# Nanobody variants against a Bacteroidota HIT family hydrolase

A loop proline stands out in this site on the target, a HIT family diadenosine tetraphosphate hydrolase from Bacteroidota. Aromatic and aliphatic side chains of the starting nanobody gather around its rigid, nonpolar ring.

Target sequence: MSIFTKIINGEIPSYKILEDEKHLAFLDVRPLKEGHVLCVPKKENDYIFDLTDSELSDLMIFSKKVALALKKSISCNRIGVAVVGLEVPHTHVHLVPIDEIADLNFEQKRPEFSQEAFQNTAEKIRQNFDKK

Starting binder sequence: EVQLVESGGRLVRTGGSLRLSCAASGFTSSIIANGWFRQAPGKEREVVAFIWKDTGITWHADFVKGRFTISRDNAKNTVYLQMNSLKPEDTAVYYCAALDPGSTGRRELYWGQGTQVTVSS

Backbone model:
Amino acid sequence: MSIFTKIINGEIPSYKILEDEKHLAFLDVRPLKEGHVLCVPKKENDYIFDLTDSELSDLMIFSKKVALALKKSISCNRIGVAVVGLEVPHTHVHLVPIDEIADLNFEQKRPEFSQEAFQNTAEKIRQNFDKK
Amino acid sequence: EVQLVESGGRLVRTGGSLRLSCAASGFTSSIIANGWFRQAPGKEREVVAFIWKDTGITWHADFVKGRFTISRDNAKNTVYLQMNSLKPEDTAVYYCAALDPGSTGRRELYWGQGTQVTVSS
């Protein structure tokens, strides 16, 4: 059972952004930038390319919904997208507000945020889902 | 292996304060997060607060927000829960937890034995 399955089941807390029948989005607690979101399927699957075409498509459509709300919420040039998967054996799509390529550097020193900052960021993103 | 020992639970009056401590020993260098959970008689265990070791980011449940504060002393491998403005509904056994990735990369929660907090009217 991966850490993301524990988050999905409520065993470990998270700053939730969006949830549907098959997916969950929440803030990464080791963010590259403010508003770094992880989008995961609820079905535990390690490697993203072992998903069926339907599962992969649904995950990316879910991720797009989150990215659109995120773009409205955080001042940035665009939302960067990455899949890596080397640390957690559970498929997850990274959505990162970026202004430059170096903002997607997973080896960078991570910025620090308070709990209040995380809560405010999550609320801001949640409020932007039904605008348009 | 990680061992967790809670202390500080006792009987206190409504409106009172209490600080719980959780000392970690053993192979503590691989711990990535700590939490406090509680369980009242006949109820399911619920998460109260969480702290991530590397970033120091905290999380508190809505029912304790503004009253309880989780913190960690990295030098002592000790996690604290400062509990203020206590209410009778806070009566429970409080458990310390540690999140450790394990050798397989699959993360596990380790639990202490619990400490009883009782809040009287």

All structures and binding changes here are computed by a model, not measured. Numbering runs sequentially along each chain, without an antibody scheme, making that proline target Pro13. Each trial makes replacements in the parent, the best design so far, and is compared with it.

## 1. R106E

R106E is predicted to be tolerated, with essentially no change. In the binder's CDR3, Arg106 forms a salt bridge with target Glu44 and rests against Pro89, whereas glutamate meets target Met1. The new contact may offset the loss, or the bridge may contribute little. The starting design remains the parent.

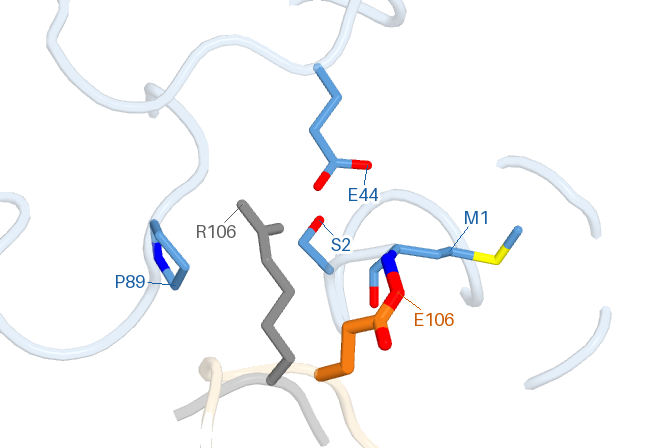
R106E with target Met1, Ser2, Glu44 and Pro89, showing the old side chain in gray, the new in orange and target residues in blue. Here and below, any dashes link polar atoms that lie close in one sampled model; the text goes by what most predictions agree on, which may be fewer bonds.

## 2. F50Y+R106I

F50Y+R106I is predicted to be severely damaging. The parent's CDR2 Phe50 covers target Ile12 and Pro13, but the variant cannot be placed reliably. Since position 106 tolerates losing arginine, an added hydroxyl on this nonpolar patch is a plausible cause, though neither replacement is isolated.

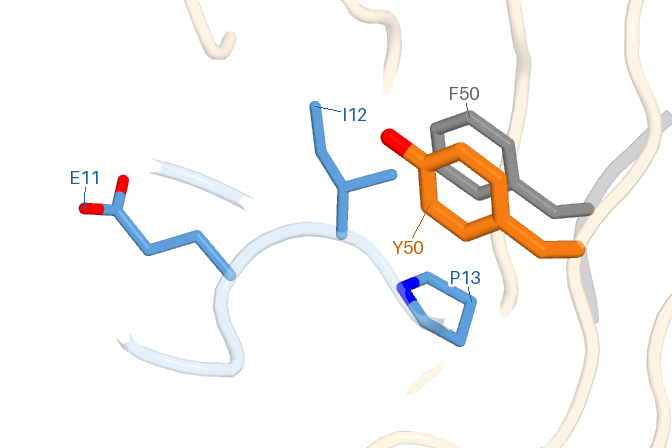
F50Y beside target Glu11, Ile12 and Pro13.

## 3. T55I

The prediction for T55I is damaging. Binder Thr55, in CDR2, lies against target Arg30. Isoleucine keeps the branching but trades the hydroxyl for hydrocarbon bulk, which may suit this spot poorly. Its own contacts are uncertain.

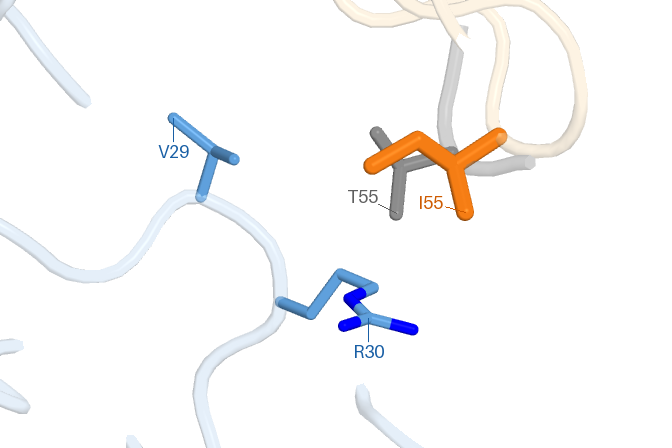
T55I with target Val29 and Arg30.

## 4. T55H+L109K

Together, T55H+L109K are predicted to be strongly damaging. A ring replaces the small threonine beside target Arg30, and a charge replaces CDR3 Leu109, which grazes target Glu11. No dependable arrangement emerges to show which matters more.

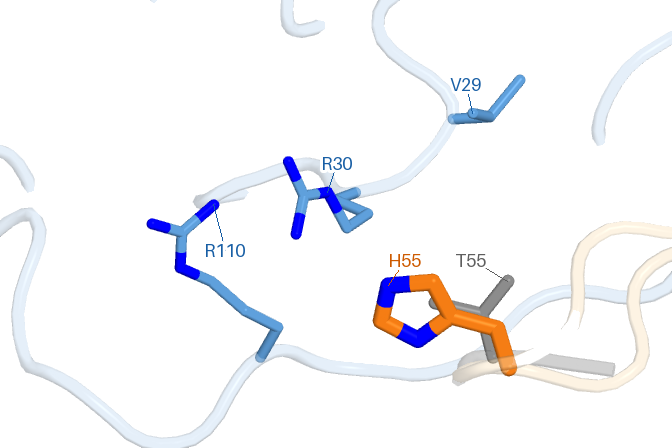
T55H near target Val29, Arg30 and Arg110.

## 5. I57M

I57M is predicted to be very damaging. The binder's CDR2 Ile57 nestles against target Val29 and Phe118, while methionine's placement is unresolved. Both are hydrophobic, so the compact, branched shape probably matters.

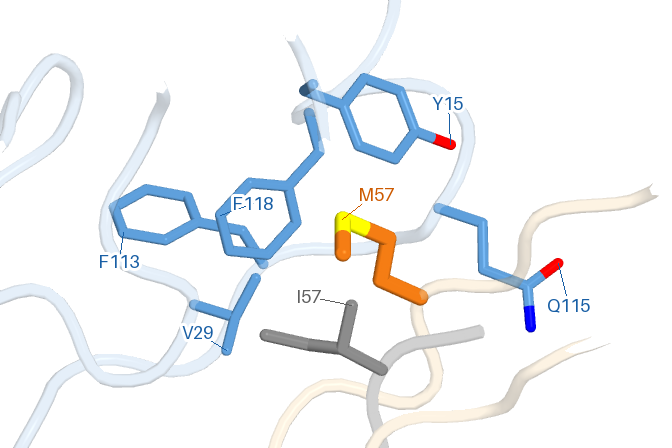
I57M among target Tyr15, Val29, Phe113, Gln115 and Phe118.

## 6. T58K+L109R

The model rates T58K+L109R as highly damaging. Binder Thr58, in CDR2, makes a backbone hydrogen bond to target Tyr15 and also bonds to Gln115, while binder Leu109 skims target Glu11. Long cationic side chains may fit poorly, but there is no reliable complex to confirm this.

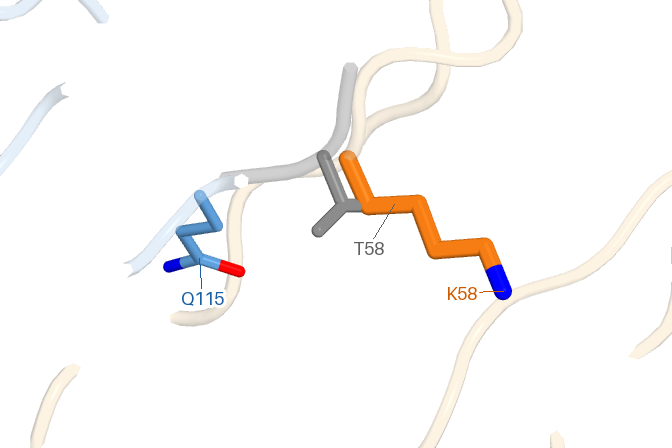
T58K beside target Gln115.

## 7. W52F+R107Y

W52F+R107Y is predicted to be damaging. In the parent, CDR2 Trp52 contacts target Val29, and CDR3 Arg107 lies along target Ile3. One replacement shrinks a ring and the other exchanges charge for a ring. The resulting geometry is uncertain, and their effects cannot be separated.

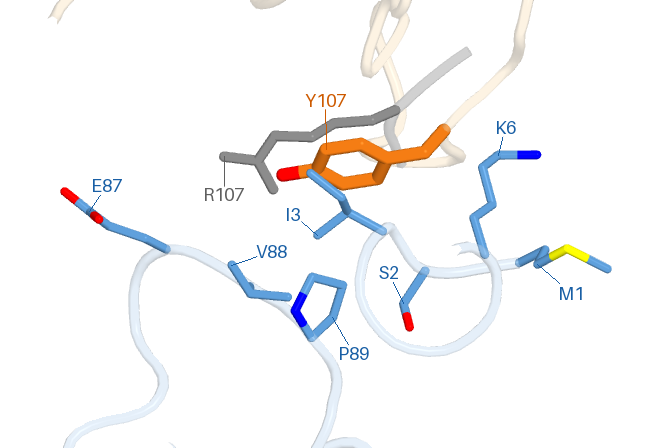
R107Y with target Met1, Ser2, Ile3, Lys6 and Val88.

## 8. F50Y+R107Y

For F50Y+R107Y, the predicted effect is severely damaging. The replaced side chains meet target Ile12, Pro13 and Ile3, and their successors cannot be located with confidence. Both Tyr50 variants fare very poorly, casting suspicion on the hydroxyl without isolating it.

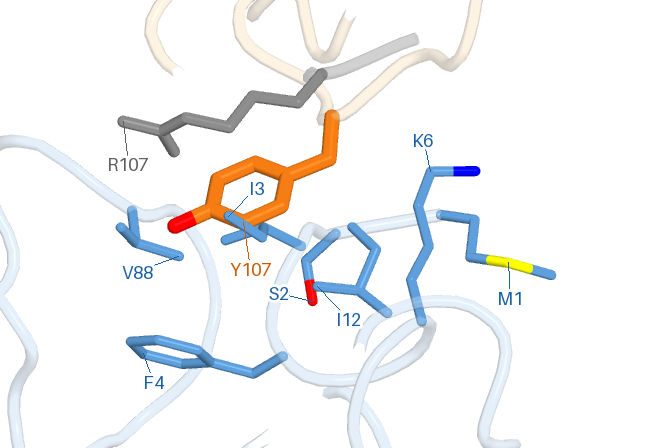
R107Y laid onto the earlier design's pose, near target Ile3, Phe4, Lys6, Ile12 and Val88.

## 9. P101R+R107W

P101R+R107W is predicted to be advantageous. CDR3 Pro101 has no steady target partner, whereas Arg101 forms a salt bridge with target Glu87. Binder Trp107 retains the contact with target Ile3 and adds Val88. Charge pairing, nonpolar contact or a loop freed of proline could each help.

Elsewhere, binder Trp52 reaches target Pro13, while binder Thr55 and His60 lose their packing with target Arg30 and Gln115, respectively. Both replacements enter the parent.

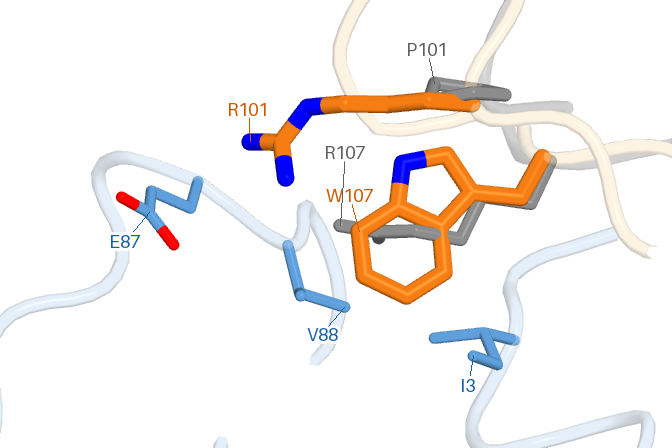
P101R+R107W with target Ile3, Glu87 and Val88.

## 10. T55I

On this parent, T55I is predicted to be strongly damaging. Threonine only brushes target Val29, while isoleucine presses against Val29 and Arg30. However, binder Trp52 loses target Pro13, and binder Thr58 loses its hydrogen bond to target Gln115. The extra bulk seems to unsettle neighbouring contacts.

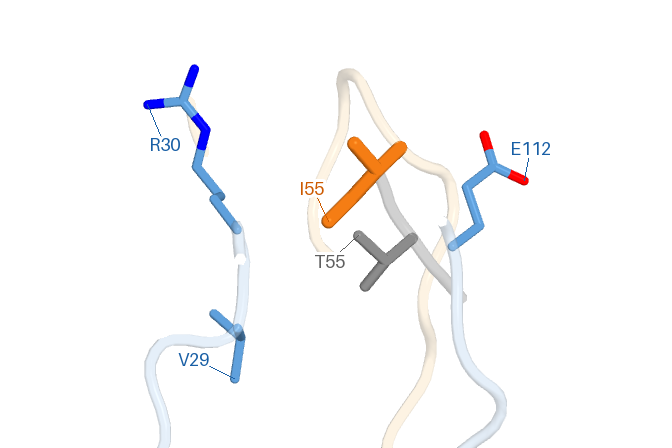
T55I beside target Val29, Arg30 and Glu112.

## 11. T58Q

T58Q comes out as advantageous in the prediction. Binder Gln58 keeps the backbone hydrogen bond to target Tyr15. With target Gln115, threonine's hydrogen bond gives way to a backbone hydrogen bond plus packing, suggesting that the longer, neutral side chain fits more closely. T58Q is carried forward.

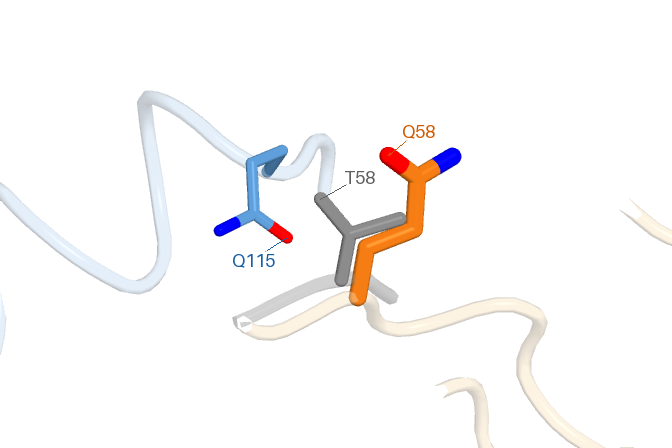
T58Q with target Gln115.

## 12. W52L+I57V

W52L+I57V is predicted to be highly damaging. Leu52 still meets target Val29, but position 57 moves from target Phe118 to Glu112 as the binder shifts. New contacts appear, including a salt bridge from binder Arg106 to target Asp46. Yet binder Phe50 loses target Ile12, and Gln58 loses its backbone hydrogen bonds. The larger side chains may hold CDR2 in register.

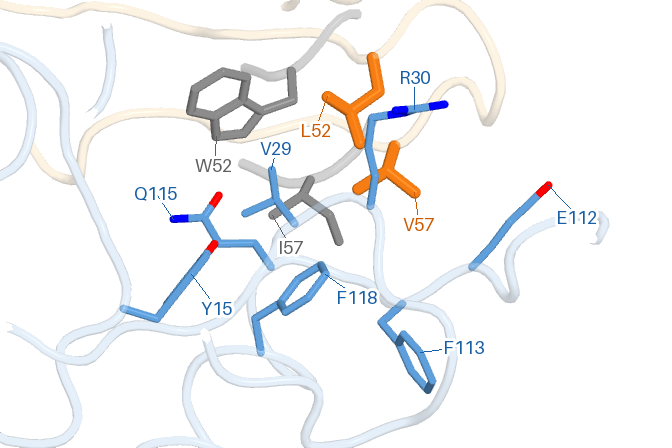
W52L+I57V among target Tyr15, Val29, Glu112, Gln115 and Phe118.

## 13. W52D

The model predicts W52D to be severely damaging. Aspartate exchanges tryptophan's contact with target Val29 for a salt bridge to Arg30. The binder moves, bringing its Leu109 against target Lys6, parting its Leu99 from target Ile12 and breaking Gln58's backbone bond to target Gln115. A charge pair apparently cannot substitute for the broad ring.

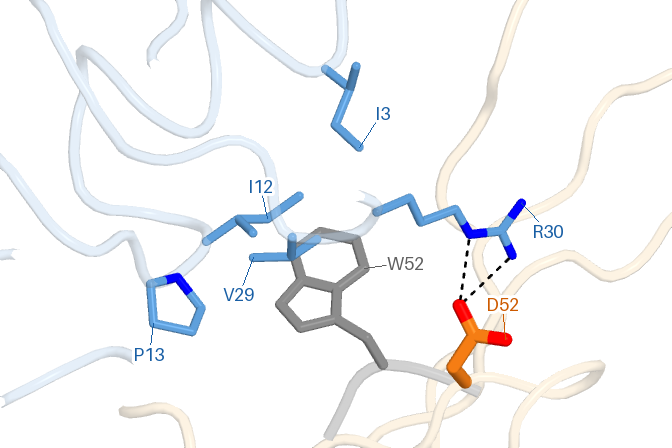
W52D with target Ile3, Ile12, Pro13, Val29 and Arg30.

## 14. W107G

W107G is predicted to be advantageous. Tryptophan lies against target Ile3, whereas glycine makes only glancing contact with Ile3 and Lys6. Neighbouring binder Arg106 gains a backbone-to-backbone hydrogen bond with target Ile3. Glycine's small size and flexibility probably let the main chains approach, and it joins the parent.

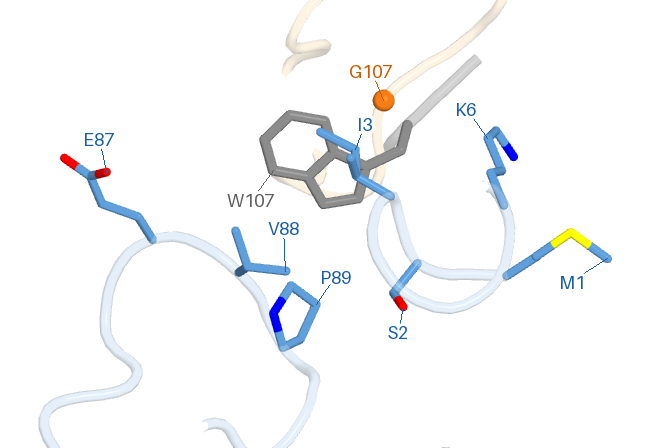
W107G near target Met1, Ser2, Ile3, Lys6 and Val88.

## 15. W52F

Alone, W52F is predicted to be damaging. Binder Trp52 spans target Pro13 and Val29 in this parent, but phenylalanine reaches only Val29. Binder Arg106 also loses its backbone bond to target Ile3. Ring size appears to matter beyond aromatic character.

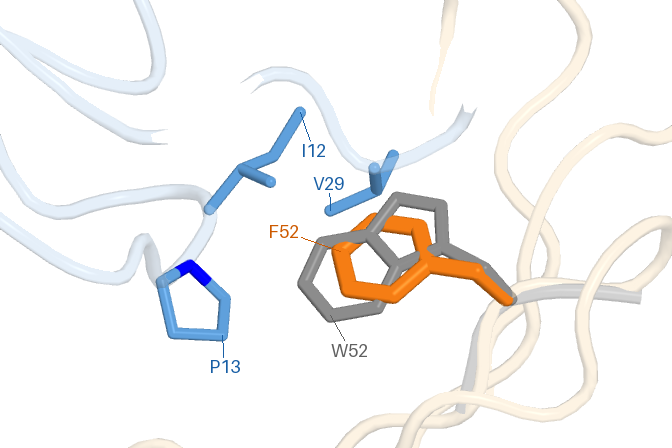
W52F with target Ile12, Pro13 and Val29.

## 16. G105I+L109I

The prediction for G105I+L109I is very damaging. Faint CDR3 contacts become firmer, with Ile105 against target Glu87 and Ile109 against target Ile12. Meanwhile binder Trp52 slips from target Pro13 to Ile12, and the binder loses Gln58's backbone bond to target Gln115 and Arg106's bridge to target Glu44. Crowding by either isoleucine could be responsible.

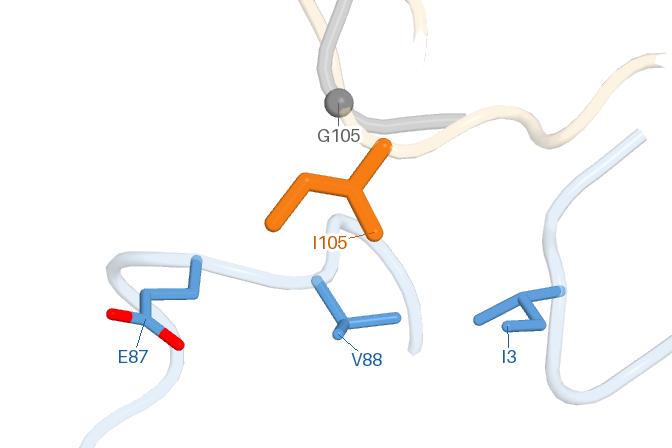
G105I beside target Ile3, Glu87 and Val88.

## 17. L99I+G107V

L99I+G107V is predicted to be strongly damaging. CDR3 position 99 keeps target Ile12, and Val107 engages target Ile3 and Lys6 more fully than glycine. Framework His60 gains a hydrogen bond to target Gln115, but binder Trp52 leaves target Pro13. Binder Thr55 and Gln58 lose backbone bonds with target Val29 and Gln115, respectively. Branching near the CDR3 main chain may disturb how CDR2 sits.

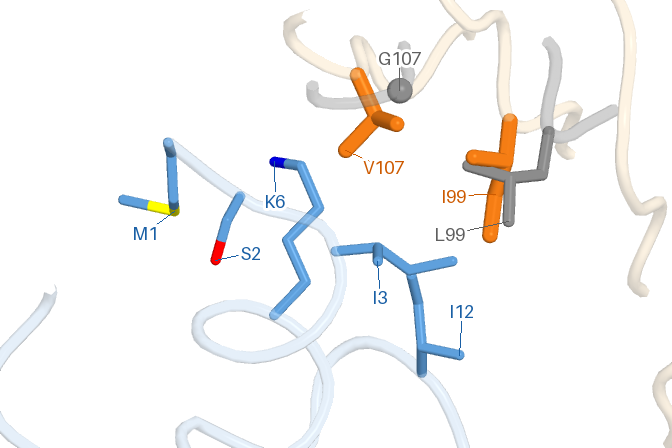
L99I+G107V with target Met1, Ser2, Ile3, Lys6 and Ile12.

## 18. W59Y

W59Y is predicted to be damaging. At this CDR2 position either ring covers target Pro13 and Tyr15, but only tryptophan hydrogen-bonds to the backbone of target Ser14, presumably through its indole NH. Target Gln115 also trades its backbone bond with binder Gln58 for a bond with His60. These lost bonds may explain the decline, and the parent stands.

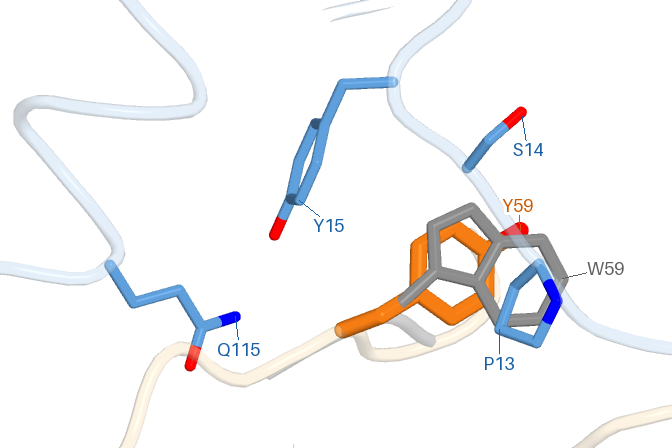
W59Y with target Pro13, Ser14, Tyr15 and Gln115.

## The resulting design

The best design is the variant from trial 14. It carries T58Q+P101R+R107G relative to the start and is predicted to bind far better.

Final binder sequence: EVQLVESGGRLVRTGGSLRLSCAASGFTSSIIANGWFRQAPGKEREVVAFIWKDTGIQWHADFVKGRFTISRDNAKNTVYLQMNSLKPEDTAVYYCAALDRGSTGRGELYWGQGTQVTVSS

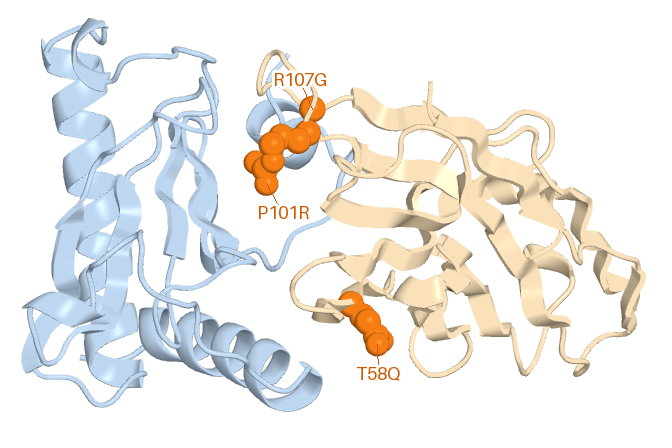
The whole final complex, with the target pale blue, the binder pale orange and side chains that differ from the start as orange spheres.

## What this target wants from a binder

The predictions favor a closely fitted CDR2 over target Ile12, Pro13, Tyr15, Val29 and Phe118. That means tryptophan at binder position 52 for breadth, tryptophan at 59 for packing and hydrogen bonding, and branched isoleucine at 57. Phe50 also appears preferred, on evidence from paired replacements only. Binder Val47 and Leu99 complete the nonpolar cover.

Around that core, the model favors small, polar Thr55, bonded to the backbone of target Val29, and neutral Gln58 beside target Gln115. In CDR3 it prefers glycine at 107, with the backbone of 106 bonded to target Ile3. The case for charges is weaker. Binder Arg106's salt bridge is dispensable in the starting design. Arg101 is never tested alone, and in the final complex it lacks its bridge to target Glu87 and sits near the like charge of target Arg30.

The predictions argue against smaller side chains at 52 and 59, methionine at 57 and extra bulk at 55, and less certainly against Tyr50 or new β-branched residues in CDR3. A fresh local contact is generally a poor trade when it costs the binder its backbone hydrogen bonds or Trp52's hold on target Pro13.